# Mutations in a minibinder against a HicB family antitoxin

The target is a type II toxin-antitoxin system HicB family antitoxin from Gammaproteobacteria.

Target sequence: MYFSVGIETPNDDTEAYSLVVPALCIGSYRCYSAADTENDIAAMATEAIQLMLETMKEDGFPVAELRDSGKLTYRQLADYQDCDNWLLLHVDVSAFMN

Starting binder sequence: SKPKSIQEVQDIAEEIAEGVADGDPELLKEYGELANDKFDEIYDAVNSGKAAEELEKIFKPMLKDKGVSDEKIKEAIEKALQ

Structure prediction before any mutation:
């Protein structure tokens, strides 16, 4: 499955990149992460996605019904207006399906 | 020849979705979801020798129920491939 990852660039070098995965911010679930460098973003987002998918599987959430609406939709939403960049990231969800 | 990257293919797919949606946020959401659900097929279509023809096959079947014309889909694809 392809996930949109919203990225907030830090204001100074002492702060991390903030990451959000809107397709996994559904119901009471929230998927956030952080990366120290731009090069770490994909690895940190992948780890956060896999951990959330495992939690969803343990809860019996229907992972096969997850949808990603794309960055053009998400960047119009107030919750994601602080994201200054977006990444499309593939994560295999088959192991997390009930 | 260099195949287009995932991010370059995403840009093309989103330009198609935006062109077809034409400012309708519900259509943009549905086409964004289609583009992501079919991304592997879209990636292969863009990197084929027949990108426009293959992309029409992907986008046309999903869009007729939403009142989007075949001509609008074709124009959005042609513009995105420029």
């Amino acid at each position: 499955m392809y996930f949109s990852v919203g990225i907030e660039t830090p204001n100074d070098d002492t702060e991390a990149y903030s990451l959000v995965v809107p397709a996994l911010c559904i119901g009471s679930y929230r998927c956030y992460s952080a990366a120290d460098t731009e090069n770490d973003i994909a690895a940190m987002a992948t780890e956060a996605i896999q951990l959330m998918l495992e939690t969803m599987k343990e809860d019996g959430f229907p992972v096969a019904e997850l949808r990603d609406s794309g960055k053009l939709t998400y960047r119009q939403l107030a919750d994601y207006q602080d994201c200054d960049n977006w990444l499309l990231l593939h994560v295999d969800v088959s192991a997390f399906m009930n | 020849s260099k195949p287009k990257s995932i991010q370059e293919v995403q840009d093309i797919a989103e330009e198609i979705a935006e062109g077809v949606a034409d400012g309708d946020p519900e259509l943009l959401k549905e086409y964004g979801e289609l583009a992501n659900d079919k991304f592997d097929e879209i990636y292969d279509a863009v990197n084929s020798g027949k990108a426009a023809e293959e992309l029409e096959k992907i986008f046309k079947p999903m869009l007729k129920d939403k009142g989007v014309s075949d001509e609008k889909i074709k124009e959005a694809i042609e513009k995105a491939l420029q």

All structures and changes in binding described here are computed predictions, not measurements.

1. Is there any binding penalty from alanine in place of the binder's Glu33? None; the prediction is a bonus. In the second helix, glutamate rests against the target's Arg67 and Ser69 and hydrogen-bonds to Ser69, whereas alanine only grazes that loop. Meanwhile, binder Glu14 trades its salt bridge with target Lys71 for a hydrogen bond to that residue's backbone, and meets Gly70. A smaller side chain may let the helices settle more comfortably. This variant becomes the current lead.

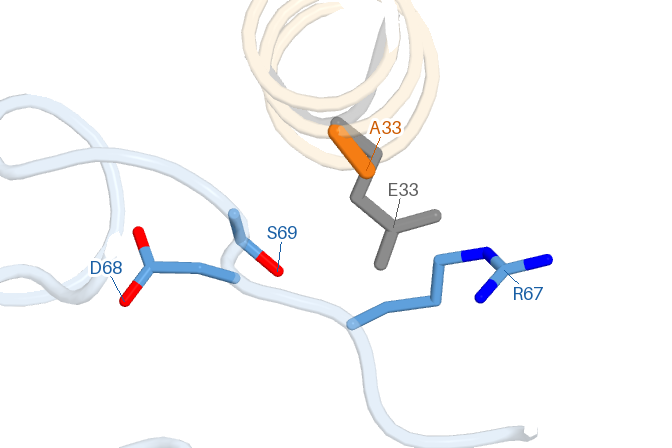
Alanine in place of binder Glu33 beside target Arg67, Asp68 and Ser69, with the old side chain gray, the new one orange and target residues blue. Throughout, dashed lines are the polar contacts of just the one model drawn; a bond that most other predictions lack is treated as absent in the text.

2. May I ask whether arginine in place of the binder's Glu18, alanine in place of Lys29 and leucine in place of Gly32 are together bad news for binding? Yes, the prediction is very bad news. In the current lead, Glu18 lies against target Leu72, Lys29 against Thr73, and Gly32 skims Asp68 and Ser69. The variant finds no dependable placement on the target, so its contacts cannot be read and no single mutation can be blamed.

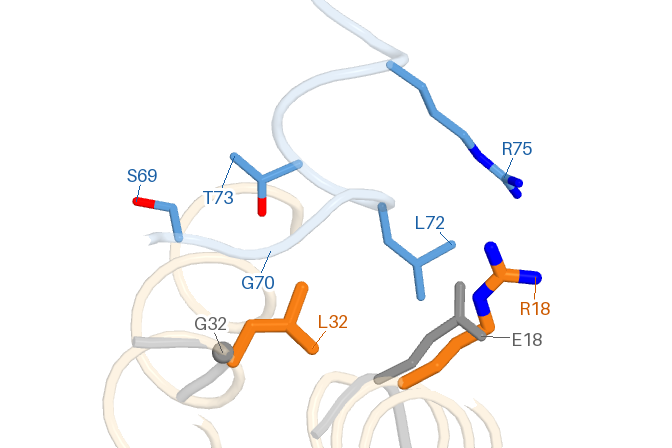
Leucine in place of binder Gly32 and arginine in place of Glu18, with target Ser69, Gly70, Leu72, Thr73 and Arg75.

3. Judge the variant with glycine in place of the binder's Ala33: does binding drop? No, it is predicted to hold roughly steady. Both residues merely brush the target's Arg67, Asp68 and Ser69, suggesting that smallness matters more here than alanine's methyl group. The current lead keeps alanine.

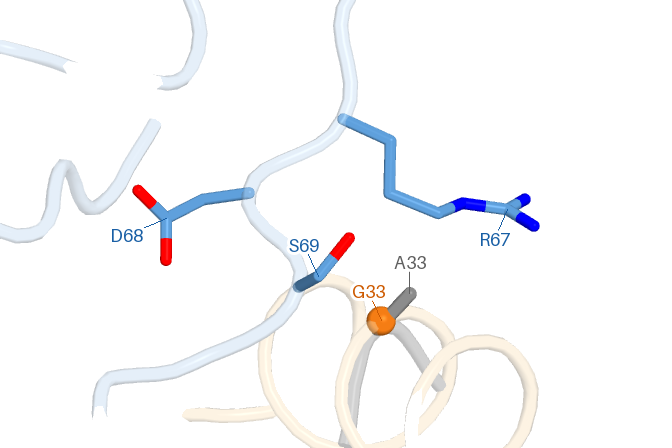
Glycine in place of binder Ala33, with target Arg67, Asp68 and Ser69.

4. Could you tell me whether leucine in place of the binder's Lys29 tends to improve or spoil binding? It is predicted to spoil it badly. This second-helix residue leaves target Thr73 for Leu72 and Gln76. Binder Glu14 also loses its hydrogen bonds to the backbone of target Lys71 and Leu72, returning to a salt bridge. The new hydrophobic contact may draw the binder out of its better alignment, and lysine stays.

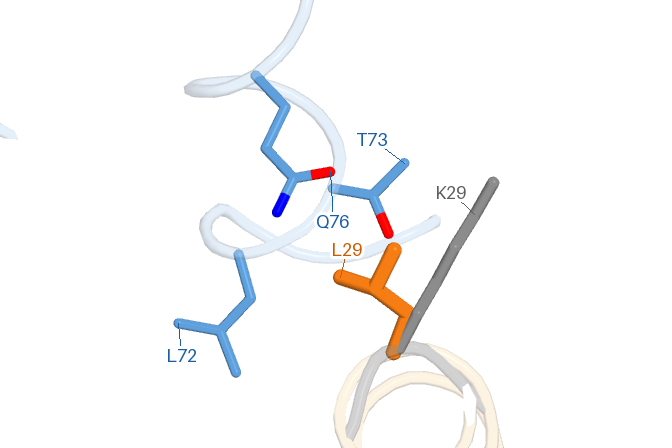
Leucine in place of binder Lys29 near target Leu72, Thr73 and Gln76, with the old binder overlaid on the new pose.

5. Could I trouble you to assess whether aspartate in place of the binder's Glu14 makes a better or a worse binder? A much worse one, by prediction. From the first helix, glutamate lies along target Gly70, Lys71 and Leu72 and hydrogen-bonds to the backbone of the last two. Aspartate still touches Leu72 and forms a salt bridge with Lys71, but loses those hydrogen bonds. Being one carbon shorter, it probably cannot reach them, and the right charge alone seems insufficient.

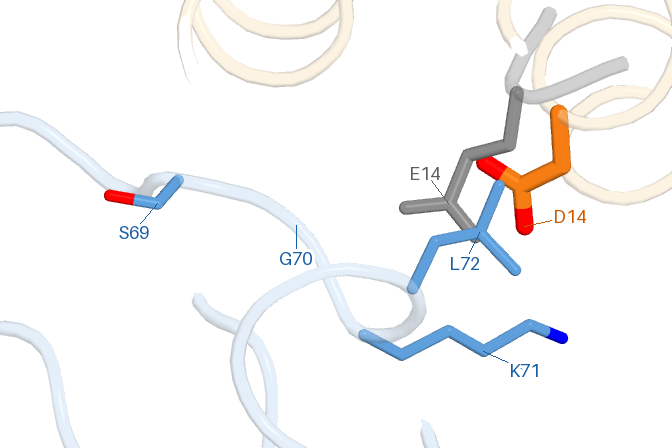
Aspartate in place of binder Glu14, with target Ser69, Gly70, Lys71 and Leu72.

6. With lysine in place of the binder's Gly32, is binding increased, decreased or unchanged? Sharply decreased, according to the model. Glycine lets the second helix pass close to target Asp68 and Ser69. Lysine makes no lasting contact, and the binder docks differently. There is probably too little room for a long side chain in the original arrangement, so glycine remains.

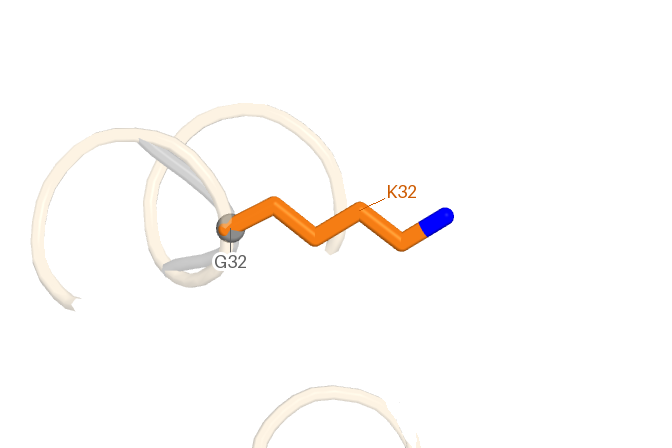
Lysine in place of binder Gly32, with the old binder overlaid on the new pose and no target residue near enough to draw.

7. Does valine in place of the binder's Leu28 carry any binding penalty? Yes, a penalty is predicted. Leucine reaches from the second helix to nestle against target Leu72, while valine only glances off Leu72 and Thr73. Both are hydrophobic, so the likely loss is the reach needed for a snug fit.

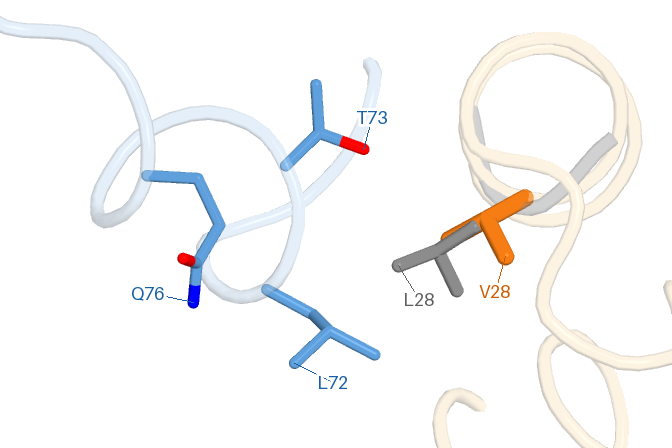
Valine in place of binder Leu28, with target Leu72, Thr73 and Gln76.

8. If you don't mind my asking, are aspartate in place of the binder's Glu14, leucine in place of Glu18 and isoleucine in place of Gly19 bad news for binding? Yes, the computed news is bad. In the first helix, Asp14 again swaps backbone hydrogen bonds for a salt bridge with target Lys71. Leu18 keeps the contact with target Leu72, and position 19 stays off the interface. Binder Asp37 loses its salt bridge with target Arg67. The setback is milder than with Asp14 alone, so the other two mutations may jointly soften it.

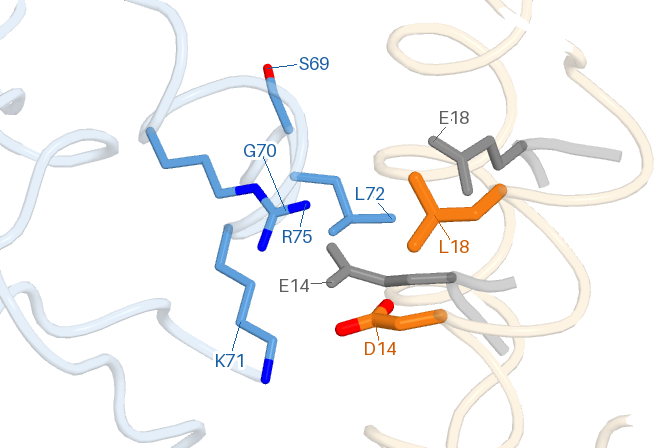
Aspartate in place of binder Glu14 and leucine in place of Glu18, with target Ser69, Gly70, Lys71, Leu72 and Arg75.

9. Consider glutamate in place of the binder's Leu28: does binding drop? Yes, it drops steeply in the prediction. The hydrophobic contact with target Leu72 gives way to a salt bridge with Arg75, which binder Glu18 also pairs with. Binder Asp11 loses its salt bridge with target Lys71, though Glu14 gains one. Exposed charge pairs apparently cannot replace the covering of Leu72, and the current lead retains leucine.

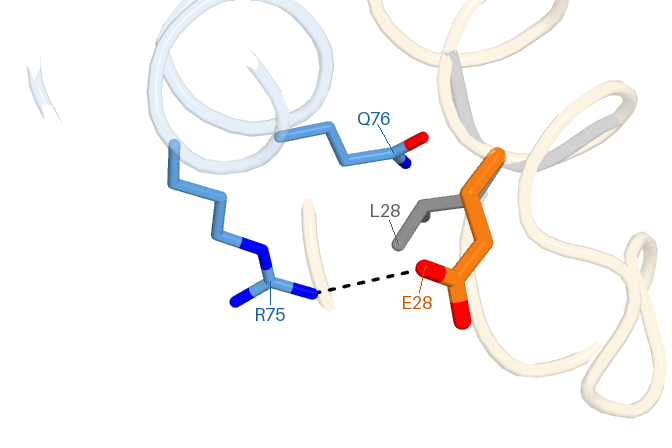
Glutamate in place of binder Leu28 near target Arg75 and Gln76, with the old binder overlaid on the new pose.

10. Would you let me know whether aspartate in place of the binder's Gln10, tyrosine in place of Gly32 and serine in place of Ala33 tend to improve or spoil binding? Together they are expected to spoil it. Asp10 forms a salt bridge with target Lys71, where glutamine simply rested. Tyr32 spreads over target Gly70, Lys71 and Leu72, and Ser33 hydrogen-bonds to the Ser69 backbone. However, the binder shifts, Asp11 loses its salt bridge, and Glu14 loses its hydrogen bond to the target's Lys71 backbone. Crowding by tyrosine is plausible, but this trial does not isolate it.

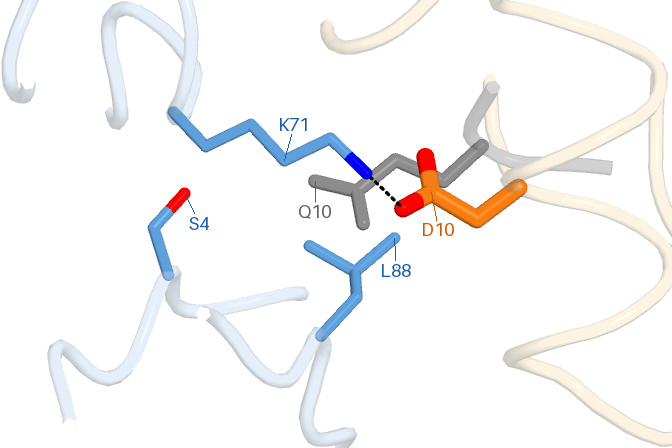
Aspartate in place of binder Gln10, with target Ser4, Lys71 and Leu88.

11. Does methionine in place of the binder's Glu18 make for a better or a worse binder? A better binder, the model predicts. Both side chains extend from the first helix onto target Leu72, with no change of partner. Flexible, nonpolar methionine probably suits that greasy neighbor better than a charged group does. This variant, which keeps Ala33, becomes the current lead.

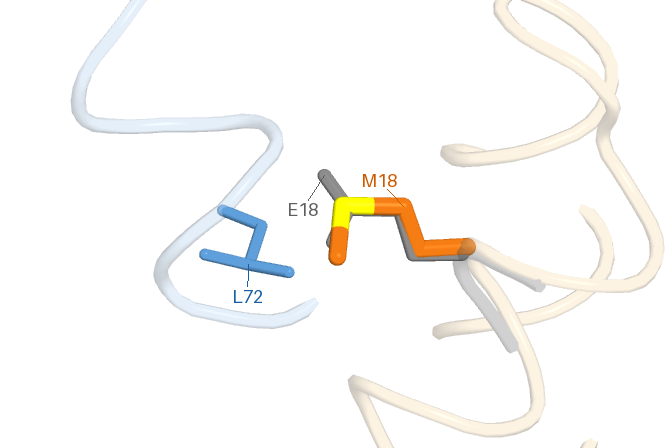
Methionine in place of binder Glu18, with target Leu72.

12. Classify the effect of leucine in place of the binder's Asp40: is binding increased, decreased or unchanged? Greatly decreased, in the prediction. Aspartate in the second helix both leans on target Tyr2 and hydrogen-bonds to it. Leucine's side chain cannot make such a bond, and the variant has no reliable docked position. The polar contact may help anchor this end of the interface, so aspartate stays.

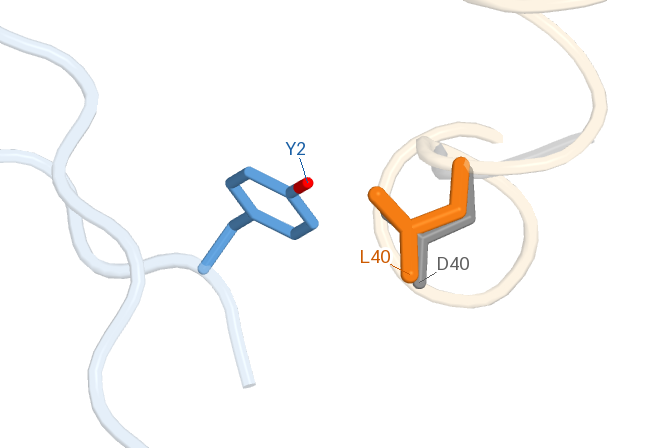
Leucine in place of binder Asp40 beside target Tyr2, with the variant overlaid on the earlier design's pose.

13. Any binding penalty from arginine in place of the binder's Gln7? Yes, the model expects one. Glutamine in the first helix touches target Leu88 and hydrogen-bonds to its backbone. Arginine bonds to the Trp86 backbone instead and brings a positive charge close to target Lys71. Repulsion and the lost Leu88 contact probably outweigh the new bond.

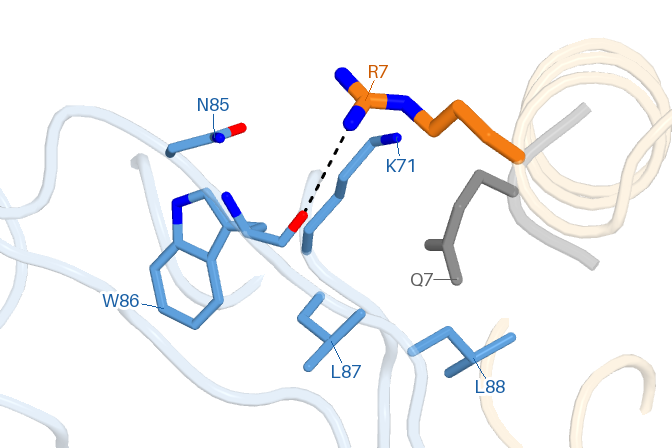
Arginine in place of binder Gln7, with target Lys71, Asn85, Trp86, Leu87 and Leu88.

14. Might I ask whether tryptophan in place of the binder's Phe39 is bad news for binding? Yes, it is predicted to be very bad news. Phenylalanine in the second helix sits against Tyr2 and Leu88 on the target's strands. With tryptophan, no convincing complex emerges. The larger ring may not fit the space, though there are no trustworthy contacts to confirm this.

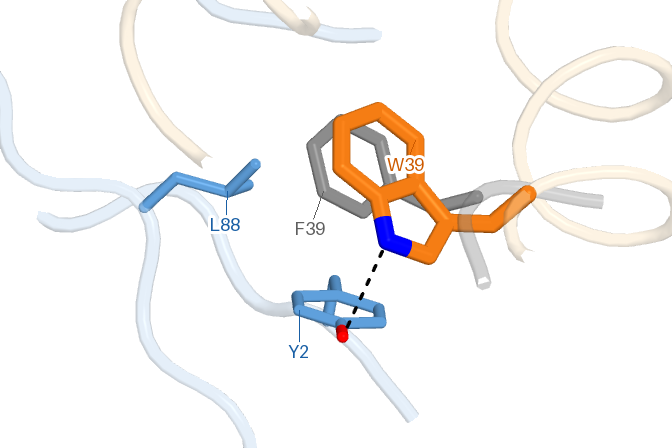
Tryptophan in place of binder Phe39, with target Tyr2 and Leu88.

15. Judge the variant with leucine in place of the binder's Ile6, asparagine in place of Gln7 and lysine in place of Asp44: does binding drop? No, predicted binding climbs. Leu6 keeps the contact with target Tyr2 but leaves Leu88. Asn7 hydrogen-bonds to the backbone of both Trp86 and Leu88 and rests on Leu87, while position 44 has no lasting contact before or after. Binder Gln10 gains a hydrogen bond to target Ser4, and Asn36 switches its hydrogen bonding from Asp68 to the Tyr2 backbone. A closer fit to the strands may explain the gain, but no mutation earns sole credit. All three enter the current lead.

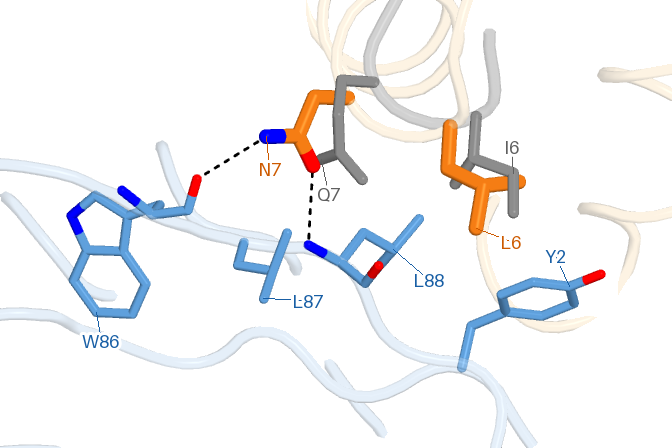
Asparagine in place of binder Gln7 and leucine in place of Ile6, with target Tyr2, Trp86, Leu87 and Leu88.

16. I would appreciate knowing whether leucine in place of the binder's Asn36 tends to improve or spoil binding. In the model it seems to do neither. This second-helix position keeps touching target Asp68 and exchanges its hydrogen bond to the Tyr2 backbone for contact with Leu88. The hydrophobic gain may offset the polar loss. The current lead keeps asparagine.

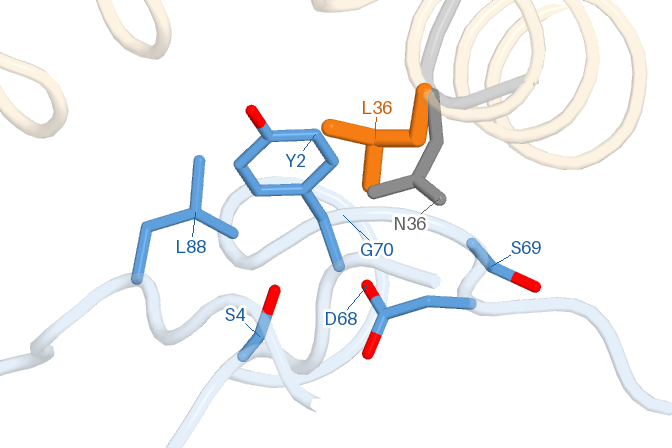
Leucine in place of binder Asn36, with target Tyr2, Ser4, Asp68, Ser69, Gly70 and Leu88.

17. Could you assess whether threonine in place of the binder's Lys29 gives a better or a worse binder? Neither; predicted binding stays comparable. Threonine preserves the contact with target Thr73 and adds a hydrogen bond to it. Since leucine strayed from Thr73 and fared badly, keeping that partner may matter more than carrying a positive charge. Lysine is retained.

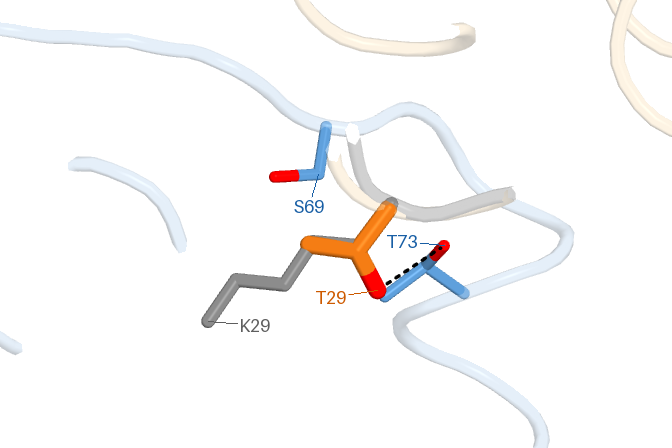
Threonine in place of binder Lys29, with target Ser69 and Thr73.

The best design overall comes from trial 15 and carries Leu6, Asn7, Met18, Ala33 and Lys44. It is predicted to bind far better than the starting design.

Final binder sequence: SKPKSLNEVQDIAEEIAMGVADGDPELLKEYGALANDKFDEIYKAVNSGKAAEELEKIFKPMLKDKGVSDEKIKEAIEKALQ

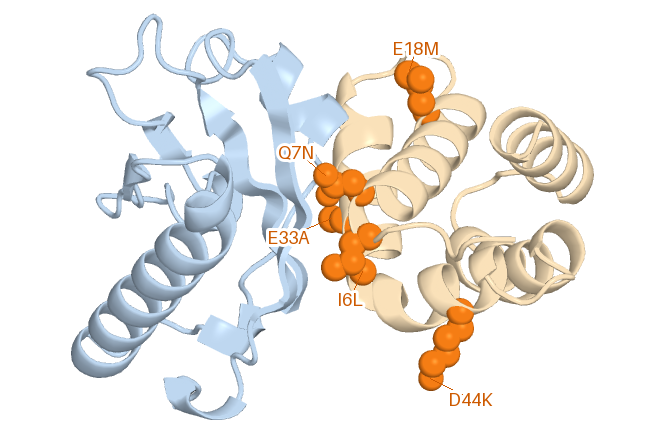
The whole final complex, with the target pale blue, the binder pale orange and side chains that differ from the start as orange spheres.

Against this target, the predictions favor a binder that covers two hydrophobic patches and surrounds them with well-placed polar contacts. At target Leu72, they favor nonpolar side chains with enough reach, namely binder Met18 and Leu28. Next door, binder Glu14 needs its full length to meet the backbone of target Lys71 and Leu72, while Asp11 pairs with the Lys71 charge. At target Tyr2 and Leu88, they favor binder Phe39 with a hydrogen-bonding Asp40. Binder Asn7 and Gln10 add hydrogen bonds to the strands in the best design, although Asn7 is tested only alongside Leu6 and Lys44.

Facing the target loop from Arg67 to Gly70, the predictions favor small residues, with glycine at binder position 32 and alanine or glycine at 33, while Glu30 and Asp37 pair with target Arg67. Binder position 36 accepts asparagine or leucine, and 29 accepts lysine or threonine. The predictions argue against shortening 14 or 28, adding bulk at 32 or 39, placing glutamate at 28 or arginine at 7, and using leucine at 29 or 40. New salt bridges appear to be poor compensation for lost backbone hydrogen bonds or a lost hydrophobic fit.